The target was a MarR-family DNA-binding transcriptional regulator from Marinilactibacillus, or possibly one domain of it. The binding site was mostly helical, with nonpolar side chains lying among charged and polar ones and a few loop residues taking part.

Target sequence: MDPRGTIGFELRELSILLIRYIEKEKAINNLEDIQSLQAWTLGYLYKNQHKTIFQKDIEREFSIRKSTTSNLVKRMKKNGFIEEKKGTQSDKRLKQLVLTEKAIAQIQAFKPYVHRLEEKITENINPQEIEQFKETLAKIKANLSC

Starting design, a 72-residue minibinder: EDEDEEEVDEFMEFLIENDGDFDFDDEDGDFDIRSMLMAQLKLLAEMFLAFGDSDEIREAFKETMKAAAKAQ

The two are predicted to dock like this:
């Protein structure tokens, strides 16, 4: 079997093409390149804005040590993405993490870009073909999940 | 298991200390397994950031992190 015709090879090639396209479009649109762990943490904080979130919650979310989490938080504070708030809780060591206005603006600028990416992927492809492709992908994922 | 959590923690510390992900633009176009998994982490984080509330993306990110931490 020619490996270039295999589904595995094609999936690898698509992943590379997608990554390259995304990075090029971010550069063209002057979107800030946010490190993956910071972007994830921003999404987590954004999802949970209605709650009080402490550093311990980040430790649990990533299942990582306090020192590693403290490093991440330090970097995000330096980049202007989060602030710490202190002092209204029974445990003075707890520091509430809050998104800055800069972070919220970055998240809001990023959302329409991600939606347009899906439009680019499906450009000039019949919607029925896309739907069938998604159904086939679901079957392949099921085969690989067992 | 417990070994997986330690490997993930060490890998995350590596990512934090290097102040960013790999630059995947304009390279030779060949990615090894670890580099591809790190690029997938970036994509998943960006999708999570944009959509904000997807348990599927969250679980995919965690699984990809574990895989990237083990790939050497």
């Amino acid at each position: 079997m020619d490996p270039r015709g295999t589904i595995g090879f094609e999936l690898r090639e698509l992943s590379i093409l997608l990554i390259r396209y995304i990075e090029k479009e971010k550069a063209i649109n002057n979107l800030e390149d946010i490190q993956s762990l910071q972007a994830w943490t921003l999404g987590y904080l954004y999802k949970n804005q209605h709650k009080t979130i402490f550093q311990k919650d980040i430790e649990r979310e990533f299942s990582i040590r306090k020192s590693t989490t403290s490093n991440l938080v330090k970097r995000m504070k330096k980049n202007g993405f989060i602030e710490e708030k202190k002092g209204t809780q029974s445990d003075k060591r707890l520091k509430q993490l809050v998104l800055t206005e800069k972070a919220i603006a970055q998240i809001q600028a990023f959302k329409p870009y991600v939606h347009r990416l899906e439009e680019k992927i499906t450009e000039n492809i019949n919607p029925q073909e896309i739907e069938q492709f998604k159904e086939t992908l679901a079957k392949i994922k099921a085969n690989l999940s067992c | 298991e417990d070994e997986d959590e330690e490997e993930v923690d060490e890998f995350m510390e590596f990512l934090i200390e290097n102040d960013g992900d790999f630059d995947f633009d304009d390279e030779d176009g060949d990615f090894d397994i670890r580099s591809m998994l790190m690029a997938q982490l970036k994509l998943l984080a960006e999708m999570f950031l944009a959509f904000g509330d997807s348990d599927e993306i969250r679980e995919a990110f965690k699984e990809t992190m574990k895989a990237a931490a083990k790939a050497q």

None of these binders was made or assayed, and all structures and binding outcomes were computed. Each trial mutated the best design so far and was compared with it.

## Trial 1: F51Y

Binder F51, in helix 2, rested against target V114 and H115. Put simply, F51Y was predicted to leave the binder sticking about as tightly as before, and it was not kept. Tyrosine held the same contacts, suggesting that its hydroxyl added little.

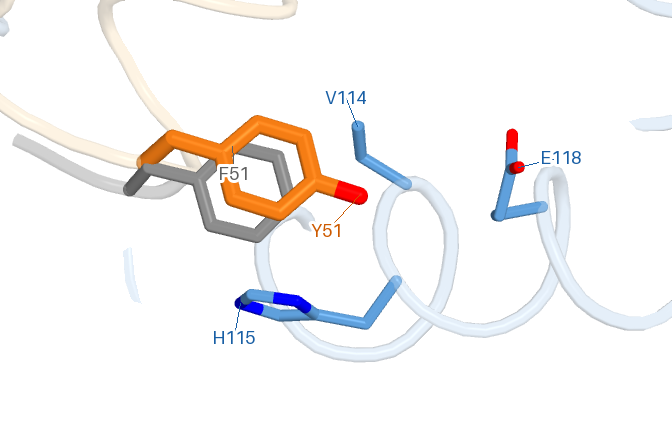
F51Y near target V114, H115 and E118, with the old side chain gray, the new one orange and target residues blue. These views use one predicted model apiece and draw its polar contacts as dashes; the text counts only contacts that most of the models share.

## Trial 2: F24M/A50K

Binder loop residue F24 touched target I19, while A50 in helix 2 met target K111 and V114. With F24M/A50K introduced, the predicted verdict for binding was impairment, and both mutations were dropped. M24 had no stable contact, K50 kept alanine's partners, and binder F51 lost its contacts. Lost aromatic packing or a positive charge beside target K111 may have been responsible, but neither mutation was tried alone.

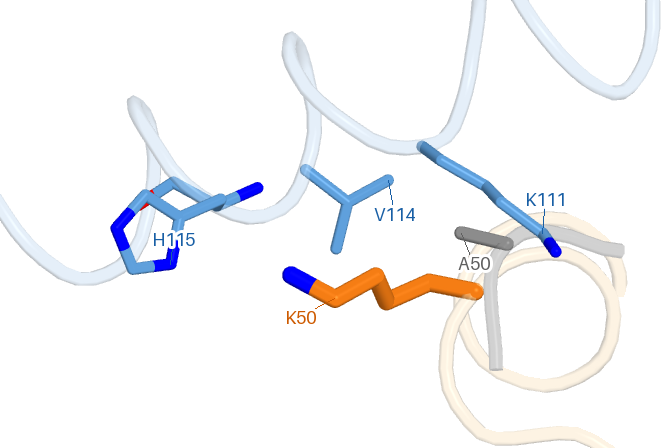
A50K near target K111, V114 and H115.

## Trial 3: F48Q

Binder F48, in helix 2, lay against target W40, G43 and Y44. Modelled in complex with the target, the F48Q variant seemed no different as a binder and was not retained. Glutamine kept W40 and G43 but lost Y44, so an aromatic ring appeared dispensable here.

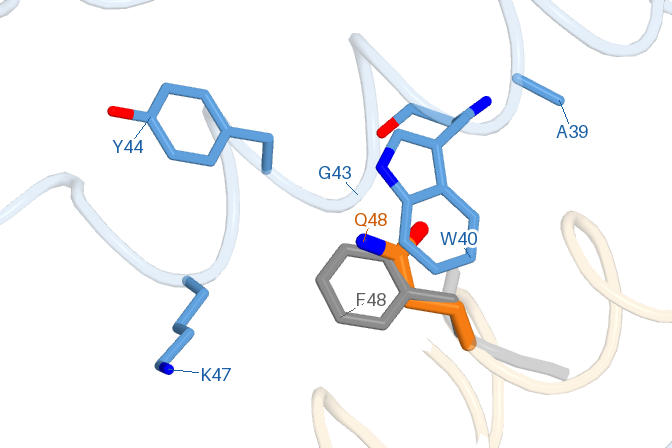
F48Q near target W40, G43 and Y44.

## Trial 4: E27Q

Binder loop residue E27 only grazed target R20. E27Q was predicted to leave the binder's hold much the same and was set aside. Glutamine found no lasting partner, and the original charge had probably contributed little.

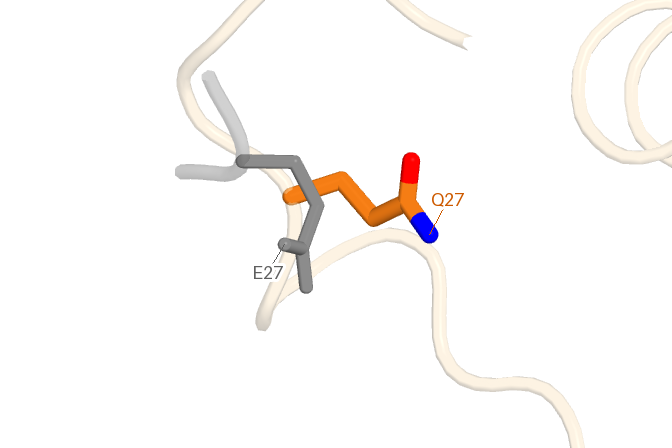
E27Q, with no target residue close enough to draw.

## Trial 5: E13K

Binder E13, in helix 1, made marginal contact with target T68. For E13K, the computed verdict on binding was no real change, and glutamate stayed. Lysine settled against T68, but the salt bridge from binder D9 to target R65 disappeared, perhaps offsetting the gain.

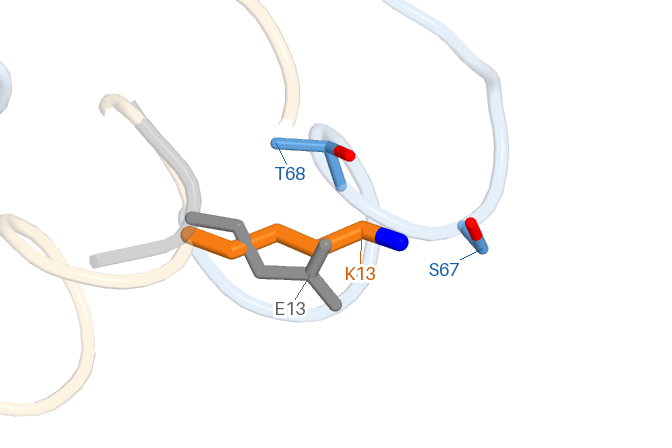
E13K near target S67 and T68.

## Trial 6: D19E

Binder D19, in helix 1, formed a salt bridge with target R75. The modelled D19E variant was seemingly a stronger binder and became the best design so far. Glutamate gave up R75 to lie against target Q35 and S36, hydrogen-bonding to S36, including its backbone. The extra methylene probably brought the carboxylate within reach of these donors.

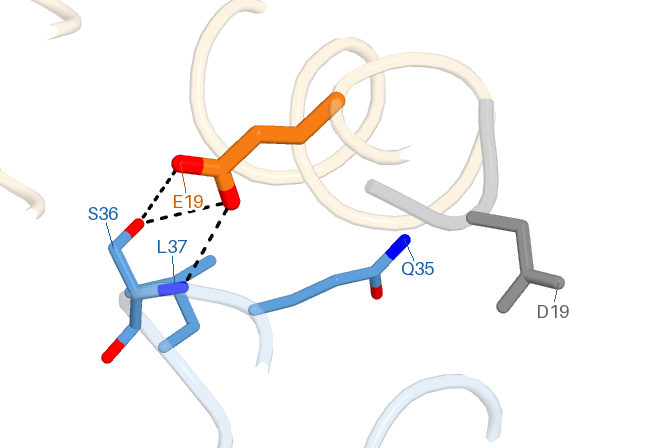
D19E near target Q35, S36 and L37, with the old binder laid onto the new pose.

## Trial 7: R58K

Binder R58, in helix 3, leaned on target W40 and formed a salt bridge with E61, close to the like-charged K47. R58K was expected to make the binder stick about as well as before and was not adopted. Lysine reproduced these interactions, suggesting that either long, positive side chain sufficed.

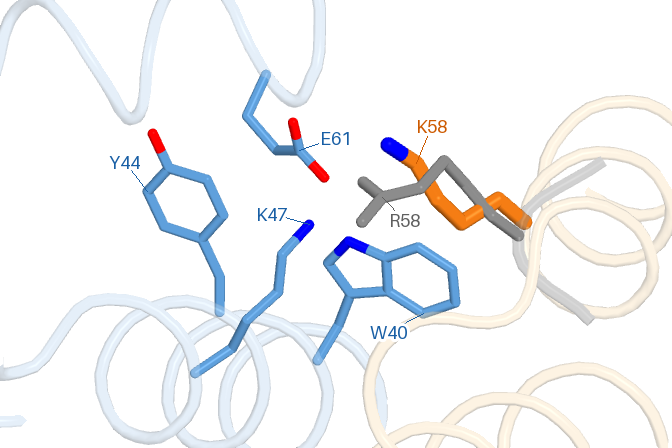
R58K near target W40, K47 and E61.

## Trial 8: D26Q

Binder loop residue D26 made a backbone hydrogen bond with target R20. With D26Q, the predicted verdict was essentially unchanged binding, and aspartate remained. Glutamine had no persistent target contact, so that bond was probably of little value.

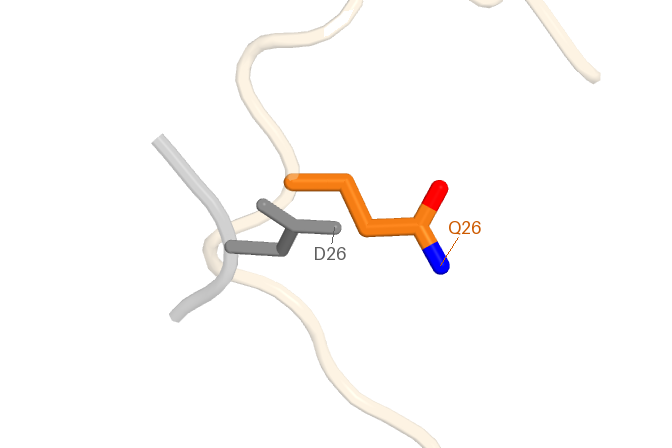
D26Q, with no target residue near enough to show.

## Trial 9: L49E

Binder L49, in helix 2, nestled among target L42, I107 and F110. In the modelled complex, the L49E variant appeared a far weaker binder and was discarded. Glutamate touched A39 and F110 but lost L42 and I107. This nonpolar pocket probably could not repay the cost of stripping water from a carboxylate.

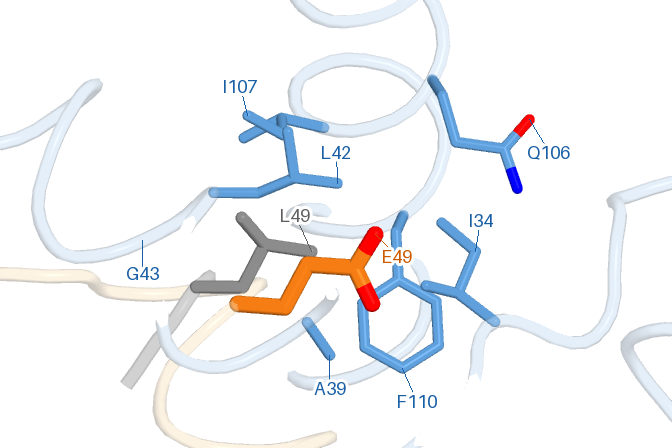
L49E near target A39, L42, I107 and F110.

## Trial 10: I16D

Binder I16, in helix 1, contacted target L37, N71, L72 and R75. Put simply, I16D was predicted to make the binder stick less tightly, and it was rejected. Aspartate gained hydrogen bonds with target Q35 and Q38 and a salt bridge with R75, but left L37, N71 and L72. The polar gains apparently did not replace the hydrophobic packing.

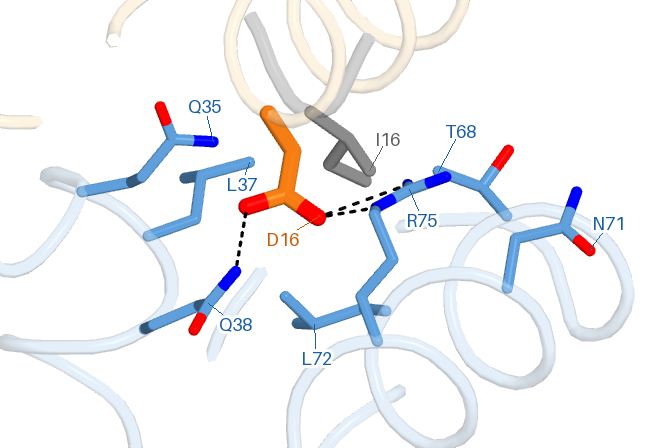
I16D near target Q35, L37, Q38, L72 and R75.

## Trial 11: A50F

Binder A50, in helix 2, now touched only target V114. The computed verdict for A50F was little change in binding, and alanine was kept. The ring also reached target I107, F110 and K111, while binder D53 lost its salt bridge with target K47. Gain and loss may have cancelled.

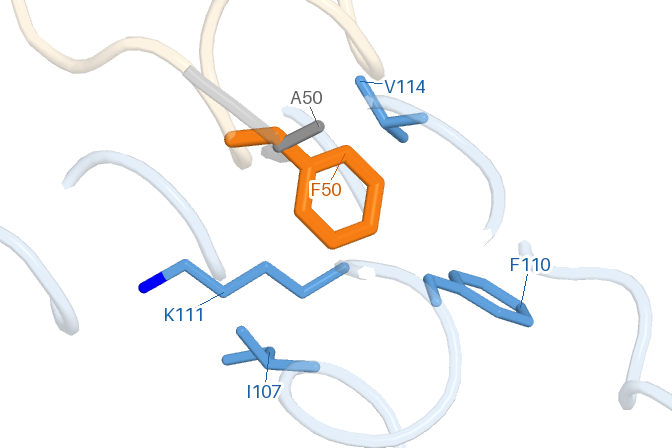
A50F near target I107, F110, K111 and V114.

## Trial 12: G20A

Binder G20, in helix 1, brushed target Q35. The G20A variant, modelled with the target, seemed a stronger binder and became the best design so far. Alanine likewise only skimmed Q35, so contacts did not explain the gain. It may have steadied the helix, which alanine favors more than glycine does.

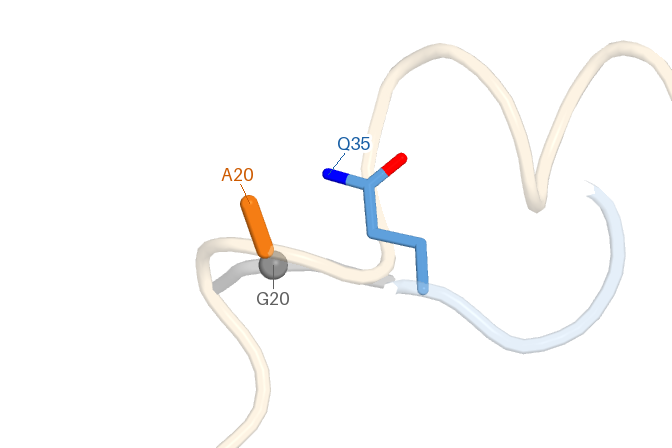
G20A near target Q35.

## Trial 13: L49F

Binder L49 still occupied the pocket formed by target L42, I107 and F110. L49F was predicted to loosen the binder's hold and was not carried forward. Phenylalanine kept those partners and added target I34, A39 and Q106, while binder A45 lost contact with target A39. Despite its wider reach, the rigid ring may have fitted the pocket poorly.

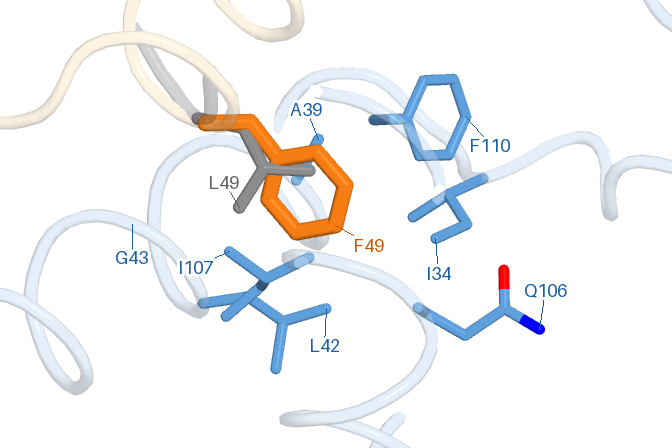
L49F near target I34, A39, L42, Q106, I107 and F110.

## Trial 14: M36L/R58W

Binder M36, in helix 2, touched target I16, and R58 in helix 3 engaged target W40 and E61. With M36L/R58W introduced, the predicted verdict was a large impairment of binding, and the pair was discarded. L36 only grazed target R12 and S15. W58 lay against target W40, E61 and F62 without a salt bridge, and binder A45 lost target A39 and W40. The missing charge, which lysine had preserved, was a plausible cause, although M36L could also have contributed.

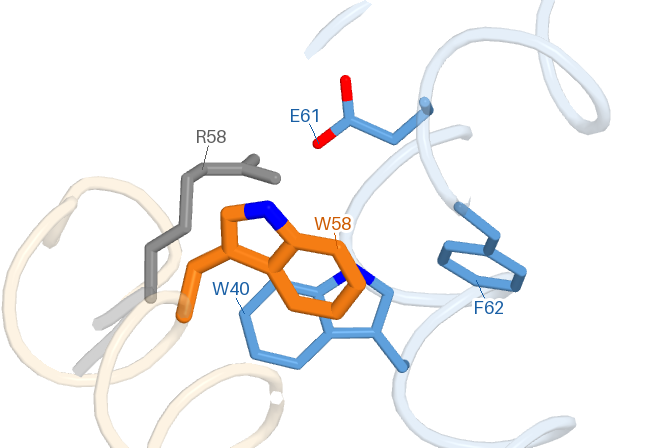
R58W near target W40, E61 and F62.

## Trial 15: K42M

Binder K42, in helix 2, formed a salt bridge with target D33 near the like-charged K26. The modelled K42M variant was seemingly a much weaker binder and was dropped. Methionine touched only target Q35. Pairing with D33 probably mattered far more than any repulsion from K26.

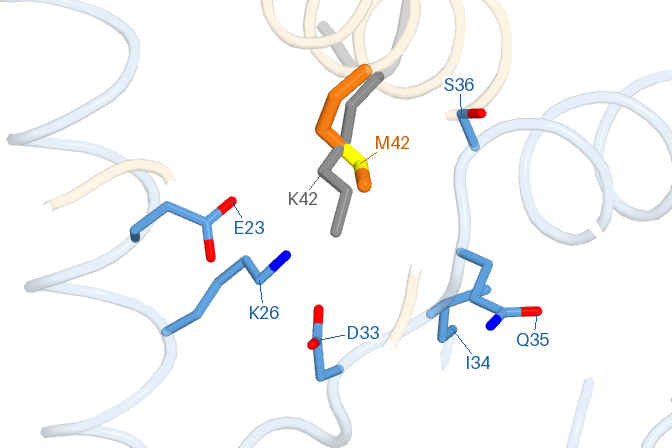
K42M near target K26, D33 and Q35.

## Trial 16: D9E/L49M

Binder D9, in helix 1, made a salt bridge with target R65 and hydrogen bonds to its backbone and to T68. Binder L49 sat among target L42, I107 and F110. D9E/L49M was predicted to make the binder stick more tightly, and both mutations were kept. E9 preserved those bonds and reached target I64, while binder E13 gained a salt bridge with target R65 and a hydrogen bond with T68. M49 added target A39 and G43 to leucine's partners, perhaps because a flexible nonpolar chain suited the pocket better than a ring or a charge. The mutations' separate contributions were unresolved.

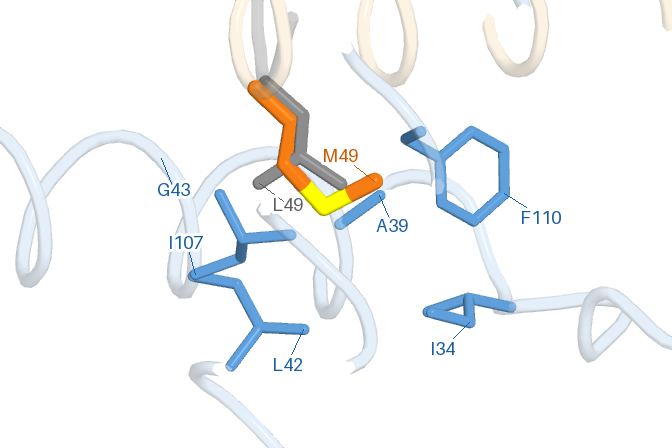
L49M near target A39, L42, G43, I107 and F110.

## What the predictions favored

The best design overall carried D9E/D19E/G20A/L49M and was predicted to bind far better than the starting design, with a confidently modelled interface.

Final sequence: EDEDEEEVEEFMEFLIENEADFDFDDEDGDFDIRSMLMAQLKLLAEMFMAFGDSDEIREAFKETMKAAAKAQ

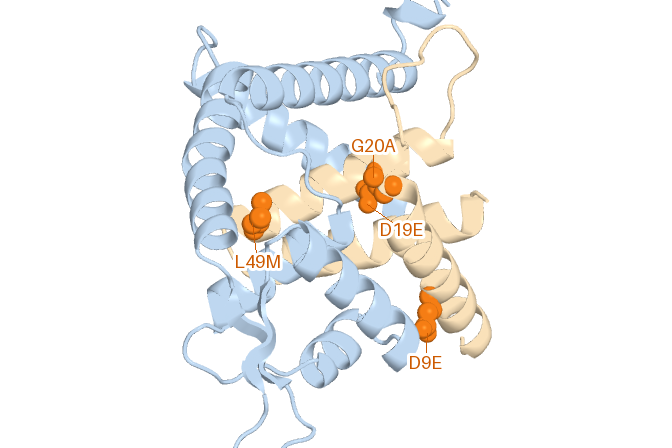
The final complex, with the target pale blue, the binder pale orange and side chains that differ from the start as orange spheres.

In binder helix 1, the predictions favored a hydrophobic residue at 16 against target L37 and L72, glutamate at 19 bonding to target S36, and alanine over glycine at 20. Acidic residues at 9 and 13 paired with target R65 and T68, although lysine was tolerated at 13.

In helices 2 and 3, they favored lysine at 42 opposite target D33 and a nonaromatic hydrophobic residue at 49, leucine or methionine, among target L42, I107 and F110. Arginine or lysine served at 58, beside target W40 and E61. Binder positions 26, 27, 48, 50 and 51 tolerated the single mutations tried, without predicted benefit.

The changes to avoid were an acid at binder position 16 or 49, phenylalanine at 49, removal of the charge at 42, and the pairs F24M/A50K and M36L/R58W. Additional contacts alone did not reliably improve predicted binding.